A phenylalanine on a target helix lies at the heart of this site, flanked by leucines, an isoleucine and prolines in a largely nonpolar surface. The target is a DUF1990 domain-containing protein from Prymnesium parvum, possibly a single domain of it, and its partner is a 63-residue helical minibinder. Every structure and every verdict on binding here is computed, not measured.

Target sequence: MLLWLLVACRATVLHLTPTRPPDHVVDAYTASLGRRRYNHAFVGQTAIAVEEAAPSSTSSVARVRVPQDGLPLREIRQVSLLGSGGRAFRLGRRALLAWRMHEGSSDTAIRRGKDGSVATLAAIGPRWMPVWVMNPCRISYTEARRRGVAVSYATLEKHLIAGEERMSIYWATSGEVLFEVRSLSRGSGFLGRILFPFIFPSQRRFFEEQARCMREIVAAAQRT

Starting binder sequence: MEEFFKDVSKEEVLKRGRLYKQYLKDKGDSVDDEVRLLYKIFIKGAIEYYSDDDDVDELEELL

Folding the sequences together gives this model.
Amino acid sequence: MLLWLLVACRATVLHLTPTRPPDHVVDAYTASLGRRRYNHAFVGQTAIAVEEAAPSSTSSVARVRVPQDGLPLREIRQVSLLGSGGRAFRLGRRALLAWRMHEGSSDTAIRRGKDGSVATLAAIGPRWMPVWVMNPCRISYTEARRRGVAVSYATLEKHLIAGEERMSIYWATSGEVLFEVRSLSRGSGFLGRILFPFIFPSQRRFFEEQARCMREIVAAAQRT
Amino acid sequence: MEEFFKDVSKEEVLKRGRLYKQYLKDKGDSVDDEVRLLYKIFIKGAIEYYSDDDDVDELEELL
Repeated sequence: MLLWLLVACRATVLHLTPTRPPDHVVDAYTASLGRRRYNHAFVGQTAIAVEEAAPSSTSSVARVRVPQDGLPLREIRQVSLLGSGGRAFRLGRRALLAWRMHEGSSDTAIRRGKDGSVATLAAIGPRWMPVWVMNPCRISYTEARRRGVAVSYATLEKHLIAGEERMSIYWATSGEVLFEVRSLSRGSGFLGRILFPFIFPSQRRFFEEQARCMREIVAAAQRT
Repeated sequence: MEEFFKDVSKEEVLKRGRLYKQYLKDKGDSVDDEVRLLYKIFIKGAIEYYSDDDDVDELEELL
């Protein structure tokens, strides 16, 4: 083994491995998170509407503040079309509630544990030194309505980000079925703040990959 | 790794790399091995990203 590329499971800032972690490693990781606290005070803020207008197929980044901690946050809002009509909505809702939004990705993953813990996974590092990171999160809320569904997770202690990420699917009156990511985040602690400019583009890629996977799940299911 | 560096200048990478290195020195043995490994991944990733187009001597010095 190229020796510095392999990192065993840790209860530290990150869990780093040289290959995509197998399911039993990810499951052990999520089981270890059950008593960790959220690393910020703005859990639930992604559910609070800044404006009520339905999003279009767009992406935006903004700087915002929330009353709970006064520090600036980055807001990402990303909207993707999944399809049209009730079948597309039901397929998307089923996939989202089953946490399939990274299914089919070669370099990202997400996994829910039984206790609401969530591991987000991404391959980082150069091609000659591929390293997978597992990041500690937990479900913060879920919502379900006749024409909408959302799941959300927030970051835990030792995460380099302090944030919350909402993934939602809406069946608009136009008939369009839209997938939205809304993320509020900043770097966590000194190290997280140093690295945030590098982490932020990786967050955006993670959400783009999520949208791609969800589109493919719905499209593939409709072809049957 | 491209997404890490595409929107950040080499000068900003050097600045933050120096801050990270100083953080490791200040914390000494109290810092987790994963944080030390992440530093090396960060600097080596930067060297690879810039090496085709730029001088990377200052980045190599940070290793």

That central residue is the target's Phe198. Each mutant is built on the running best and compared with it. Substituted residues always belong to the binder, and the partners they touch belong to the target.

## Mutant 1

What does tyrosine in place of Phe4, in helix 1, do?

Prediction: A loss. Phe4 packs against the target's Ile124, Phe198 and Ser202. Tyrosine keeps Ile124 and hydrogen bonds to its backbone but leaves the other two, apparently a poor trade.

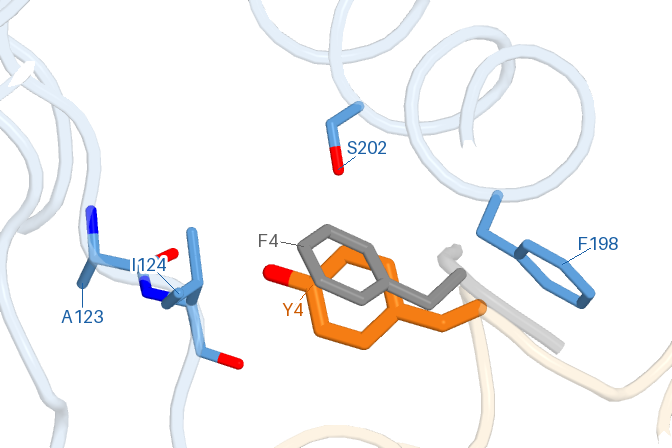
Tyrosine in place of Phe4 near target Ile124, Phe198 and Ser202, with the old side chain gray, the new one orange and the target blue. Only one of the repeated predictions is pictured each time, with dashes for its possible hydrogen bonds; the description keeps to bonds found in a majority of the models.

## Mutant 2

How about serine in place of Phe4?

Prediction: A gain, and serine is carried forward. It gives up Ile124 but stays against Phe198, hydrogen bonding to that residue's backbone and to Ser202. A small hydroxyl side chain seems to reach polar groups on this target helix that neither ring satisfies.

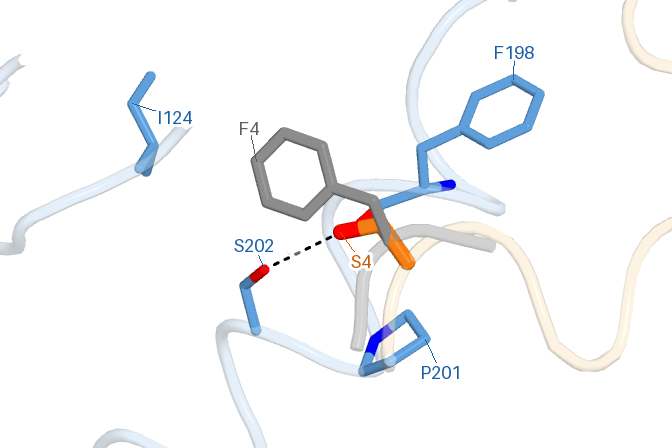
Serine in place of Phe4, with target Ile124, Phe198 and Ser202.

## Mutant 3

What follows from serine in place of Glu34 and tryptophan in place of Lys44, both in helix 3?

Prediction: The pair brings a gain and joins the running best. Ser34 loses glutamate's contact with target Leu16 but adds a hydrogen bond to the Leu14 backbone. Trp44 keeps lysine's partner, Trp128, and also reaches Met129. Either substitution could be responsible.

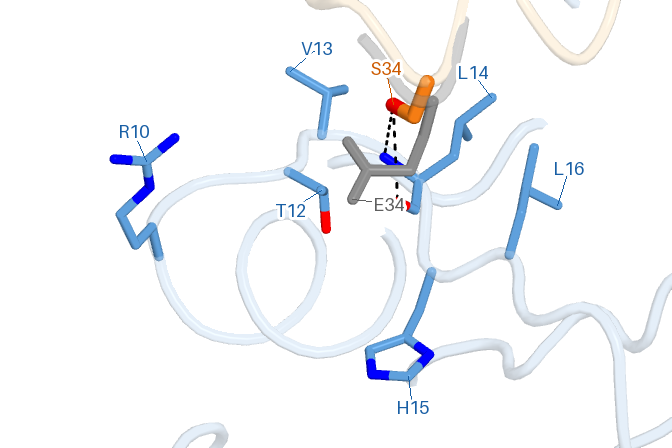
Serine in place of Glu34, with target Thr12, Leu14 and Leu16.

## Mutant 4

How does helix 3 fare with histidine in place of Ile41 and leucine in place of Trp44?

Prediction: It registers a loss. His41 retains Val131 and adds a hydrogen bond to the Met129 backbone, but Leu44 lets go of Trp128. Farther away, binder Ser4 loses its bond to Ser202. The new hydrogen bond may not repay what is surrendered.

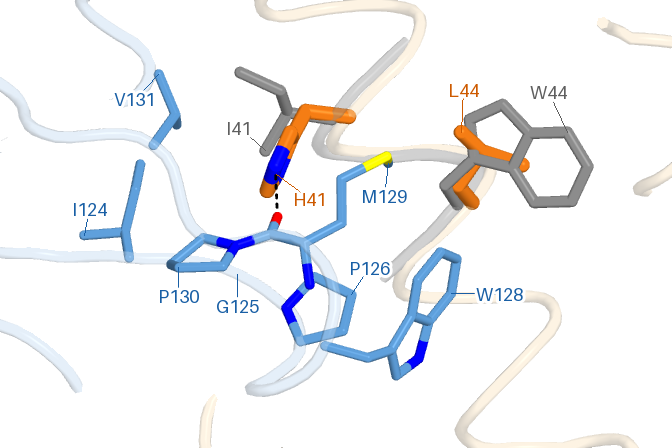
Histidine in place of Ile41 and leucine in place of Trp44, with target Trp128, Met129 and Val131.

## Mutant 5

What happens with isoleucine in place of Tyr20, leucine in place of Asp32, tryptophan in place of Leu38 and tyrosine in place of Glu48?

Prediction: A large loss, with no reliable placement of the binder. The original residues touch, respectively, the target's Leu191 and Leu195, Thr12 and Val13, Leu14, and Pro126 and Arg127. Tryptophan might crowd Leu14, but no single cause can be identified.

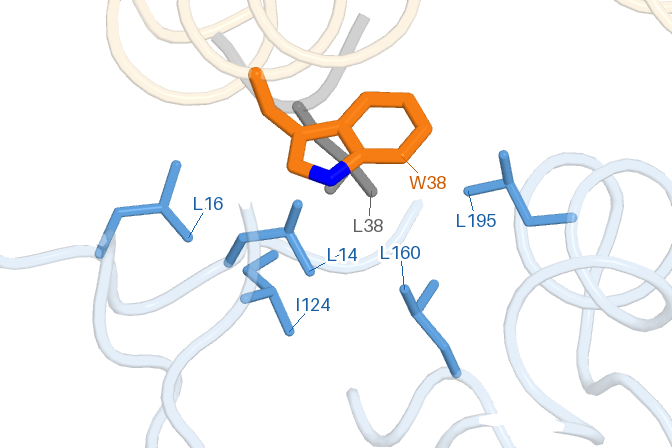
Tryptophan in place of Leu38, with target Leu14, Leu16 and Leu195.

## Mutant 6

What comes of lysine in place of Arg16, serine in place of Asp32, methionine in place of Leu37 and isoleucine in place of Leu38?

Prediction: The loss is large and the docking uncertain. In the running best, helix 2's Arg16 hydrogen bonds to the backbones of target Arg193 and Ile194, an arrangement lysine's lone amino group may struggle to reproduce. The other substitutions, which alter contacts with the target's N-terminal stretch, could matter as much.

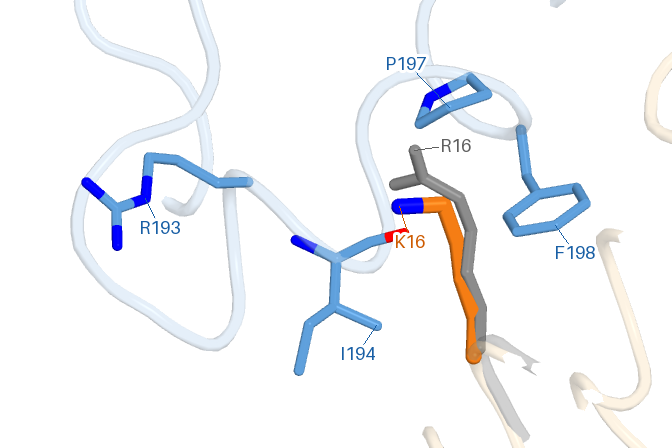
Lysine in place of Arg16, laid onto the earlier design's pose, with target Arg193, Ile194 and Phe198.

## Mutant 7

What is the effect of leucine in place of Ile41 alone?

Prediction: This yields a loss. Both isomers pack against Val131, while binder Val35 trades target Leu14 for Leu191. Isoleucine's branching may fit better, though the contacts offer no clear explanation.

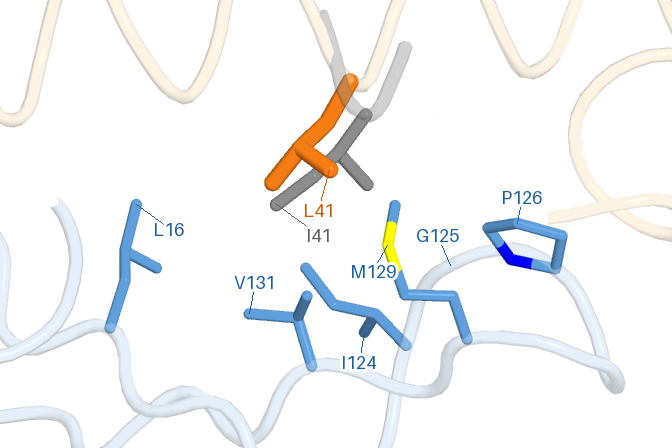
Leucine in place of Ile41, with target Met129 and Val131.

## Mutant 8

What about asparagine in place of Met1, serine in place of Asp32, proline in place of Lys40 and arginine in place of Glu48?

Prediction: Together they produce a loss. Met1 packs on Ile124 and Gly125, whereas asparagine only grazes the target. Ser32 drops aspartate's hydrogen bond to the Val13 backbone, and Arg48 leaves Pro126 and Arg127 for Trp128. Position 40 makes no lasting contact either way, but proline could disrupt helix 3.

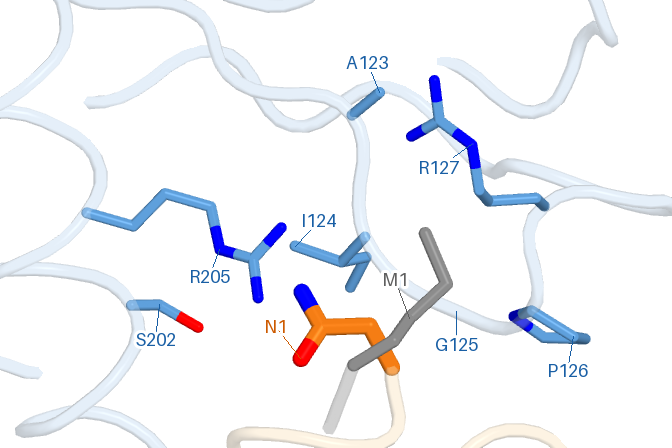
Asparagine in place of Met1, with target Ile124, Gly125, Pro126 and Arg205.

## Mutant 9

What results from serine in place of Asp32, leucine in place of Ile41, leucine in place of Trp44 and aspartate in place of Glu48?

Prediction: A large loss follows. Ser32 disengages, Leu44 keeps Trp128 without Met129, and the shorter Asp48 leaves Pro126 and Arg127, merely brushing Trp128. Leu41 still meets Val131 but is unfavorable on its own, so several costs probably accumulate.

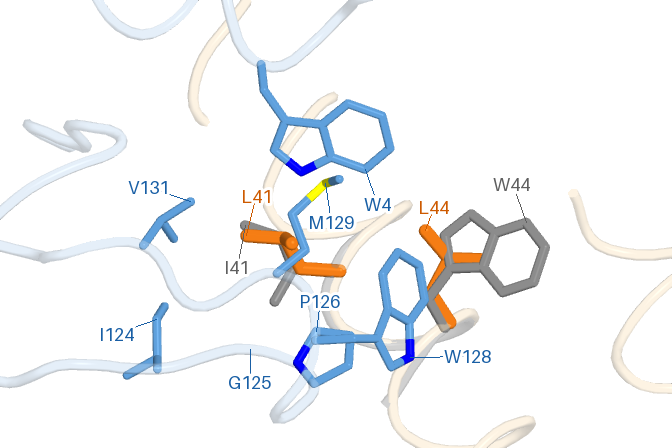
Leucine in place of both Ile41 and Trp44, with target Trp128, Met129 and Val131.

## Mutant 10

How does the binder respond to tyrosine in place of Ser4, serine in place of Asp32, glutamate in place of Ser34 and lysine in place of Trp44?

Prediction: It suffers a large loss, and no dependable pose emerges. The substitutions undo both earlier gains and replace side chains at positions that hydrogen bond to the backbones of target Phe198, Val13 and Leu14. Losing these anchors together plausibly explains the result.

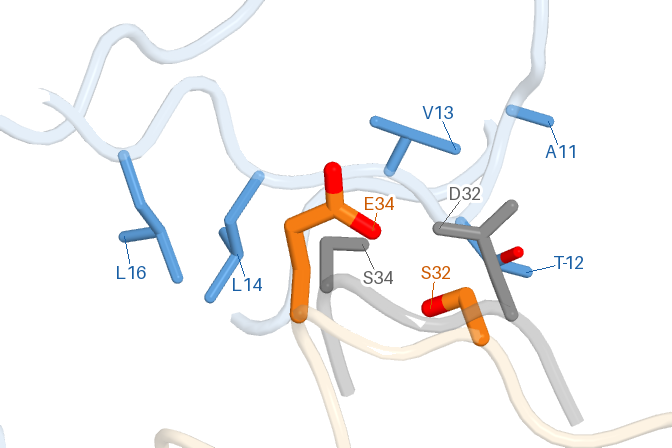
Glutamate in place of Ser34 and serine in place of Asp32, with target Thr12, Val13 and Leu14.

## Mutant 11

Where do glutamine in place of Met1 and leucine in place of Tyr20 lead?

Prediction: Essentially no change, so the running best stands. Gln1 exchanges packing on Ile124 and Gly125 for a hydrogen bond to the Ala123 backbone. Leu20, in helix 2, keeps Leu195 and swaps Leu191 for Ile194. Both may be tolerated, or their effects may cancel.

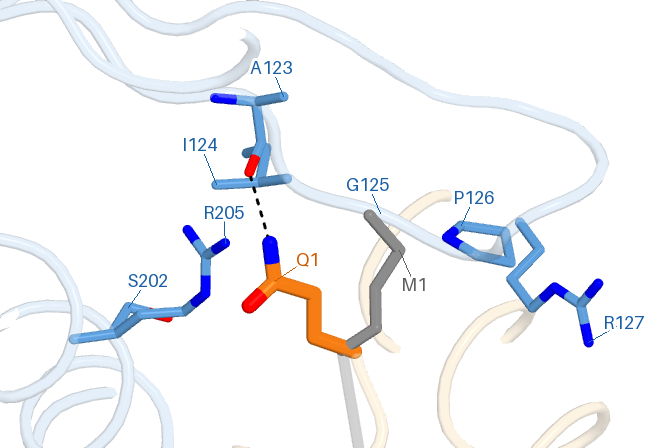
Glutamine in place of Met1, with target Ala123, Ile124 and Gly125.

## Mutant 12

What does tyrosine in place of Phe42, in helix 3, change?

Prediction: The outcome is a large loss. Both rings pack against Leu195 and Phe198, so the contacts alone do not account for it. The likely cost is burying a hydroxyl among nonpolar side chains with no hydrogen-bond partner.

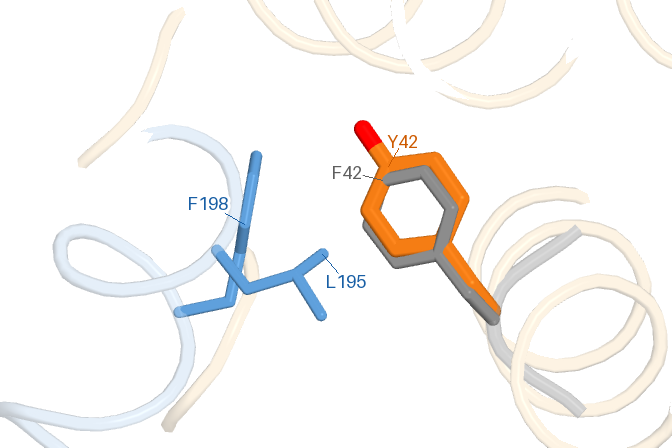
Tyrosine in place of Phe42, with target Leu195 and Phe198.

## Mutant 13

What follows from aspartate in place of Glu2, threonine in place of Val13, phenylalanine in place of Tyr20 and methionine in place of Trp44?

Prediction: A gain, and all four enter the running best. Their partners are unchanged: none for Asp2, Phe198 for Thr13, Leu191 and Leu195 for Phe20, and Trp128 and Met129 for Met44. Binder Tyr23 picks up Leu191, while binder Glu3 loses Pro201. Shedding a hydroxyl beside the target's leucines may help, but no substitution is tested separately.

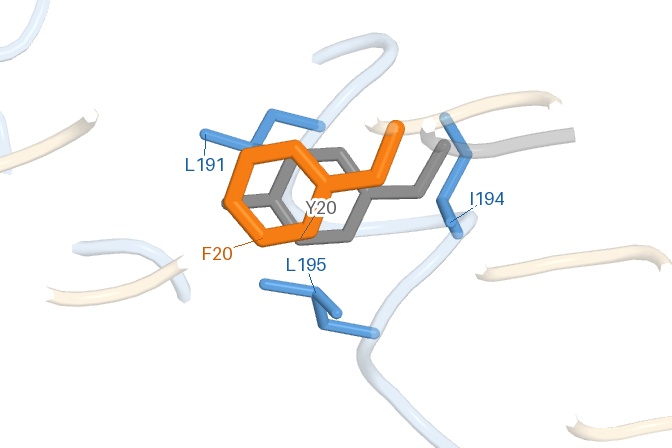
Phenylalanine in place of Tyr20, with target Leu191, Ile194 and Leu195.

## Mutant 14

What happens with isoleucine in place of Asp32 and aspartate in place of Glu48?

Prediction: They give a large loss. Asp48 adds salt bridges with Arg127 and Arg205 to glutamate's contact with Pro126, but the binder shifts. Ile32 leaves target Val13, and binder Ser4 loses its bond to Ser202. The salt bridges seem to come at the expense of the wider fit.

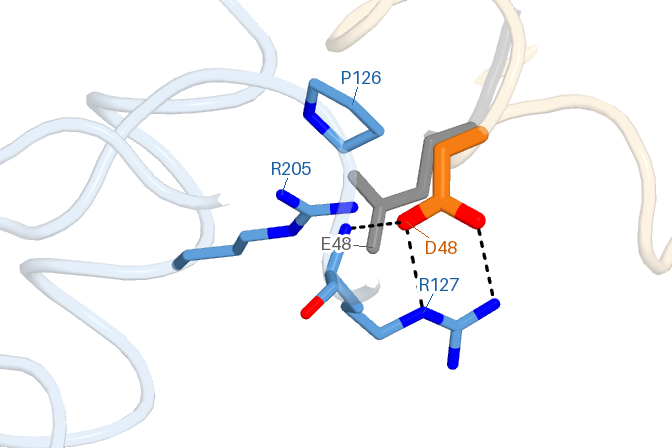
Aspartate in place of Glu48, with target Pro126, Arg127 and Arg205 and the old binder laid onto the new pose.

## Mutant 15

How about isoleucine in place of Glu3, glycine in place of Phe20, glutamine in place of Asp32 and isoleucine in place of Leu37?

Prediction: The loss is large despite new contacts. Ile3 reaches Phe198, Gln32 hydrogen bonds to the backbone from target Ala11 to Val13, and Ile37 keeps Leu16. However, Gly20 abandons Leu191 and Leu195, and binder Ser4 loses its side-chain hydrogen bonds. Glycine may both leave a cavity and loosen helix 2.

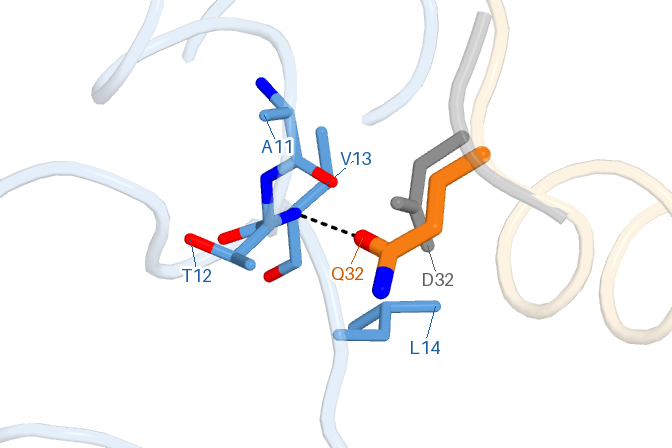
Glutamine in place of Asp32, with target Ala11, Thr12 and Val13.

## Mutant 16

What does isoleucine in place of Asp32, in the loop before helix 3, do alone?

Prediction: It causes a loss. Isoleucine still touches target Val13, but binder Ser4 loses Ser202 and binder Met44 loses Met129. Aspartate may help position the loop and adjoining helix. The steeper loss in mutant 14 suggests that Asp48 carries its own cost.

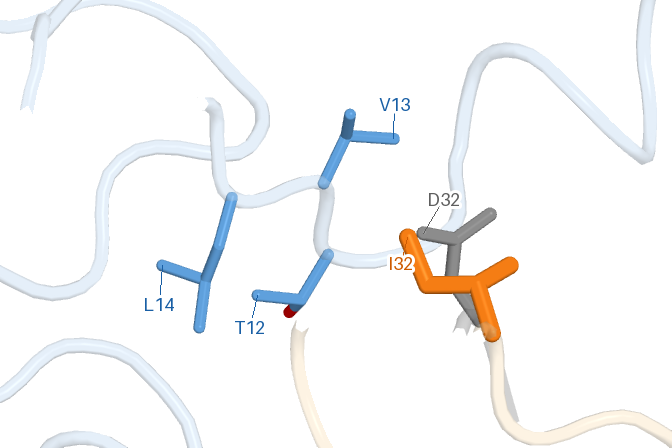
Isoleucine in place of Asp32, with target Thr12, Val13 and Leu14.

## What the target wants

Mutant 13 is the best overall, with a confidently modelled interface and a large predicted gain over the start. It carries Asp2, Ser4, Thr13, Phe20, Ser34 and Met44.

Final binder sequence: MDESFKDVSKEETLKRGRLFKQYLKDKGDSVDDSVRLLYKIFIMGAIEYYSDDDDVDELEELL

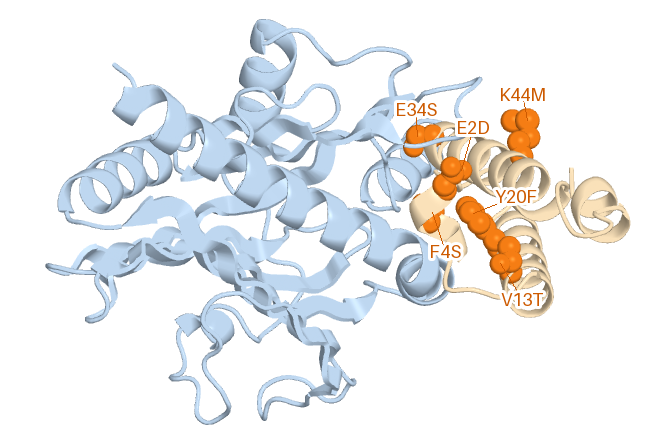
The final complex, with the target pale blue, the binder pale orange and side chains that differ from the start as orange spheres.

The predictions favor nonpolar binder side chains against the target helix bearing Leu191, Leu195 and Phe198, especially phenylalanine at 42 and a substantial hydrophobic residue at 20. Along helix 3 they favor isoleucine at 41 against target Val131 and, more tentatively, methionine or tryptophan at 44, spanning Trp128 and Met129.

Around this core, they favor polar anchors: serine at binder position 4 for the Phe198 backbone and Ser202, and aspartate at 32 beside target Val13. Binder Arg16, Ser34, Leu37, Leu38 and Glu48 also support the modelled interface, although they are varied only in combinations.

The predictions argue against tyrosine at 4 or 42, leucine at 41, isoleucine at 32 and probably glycine at 20. New hydrogen bonds or salt bridges appear to offer little when the surrounding fit is disturbed.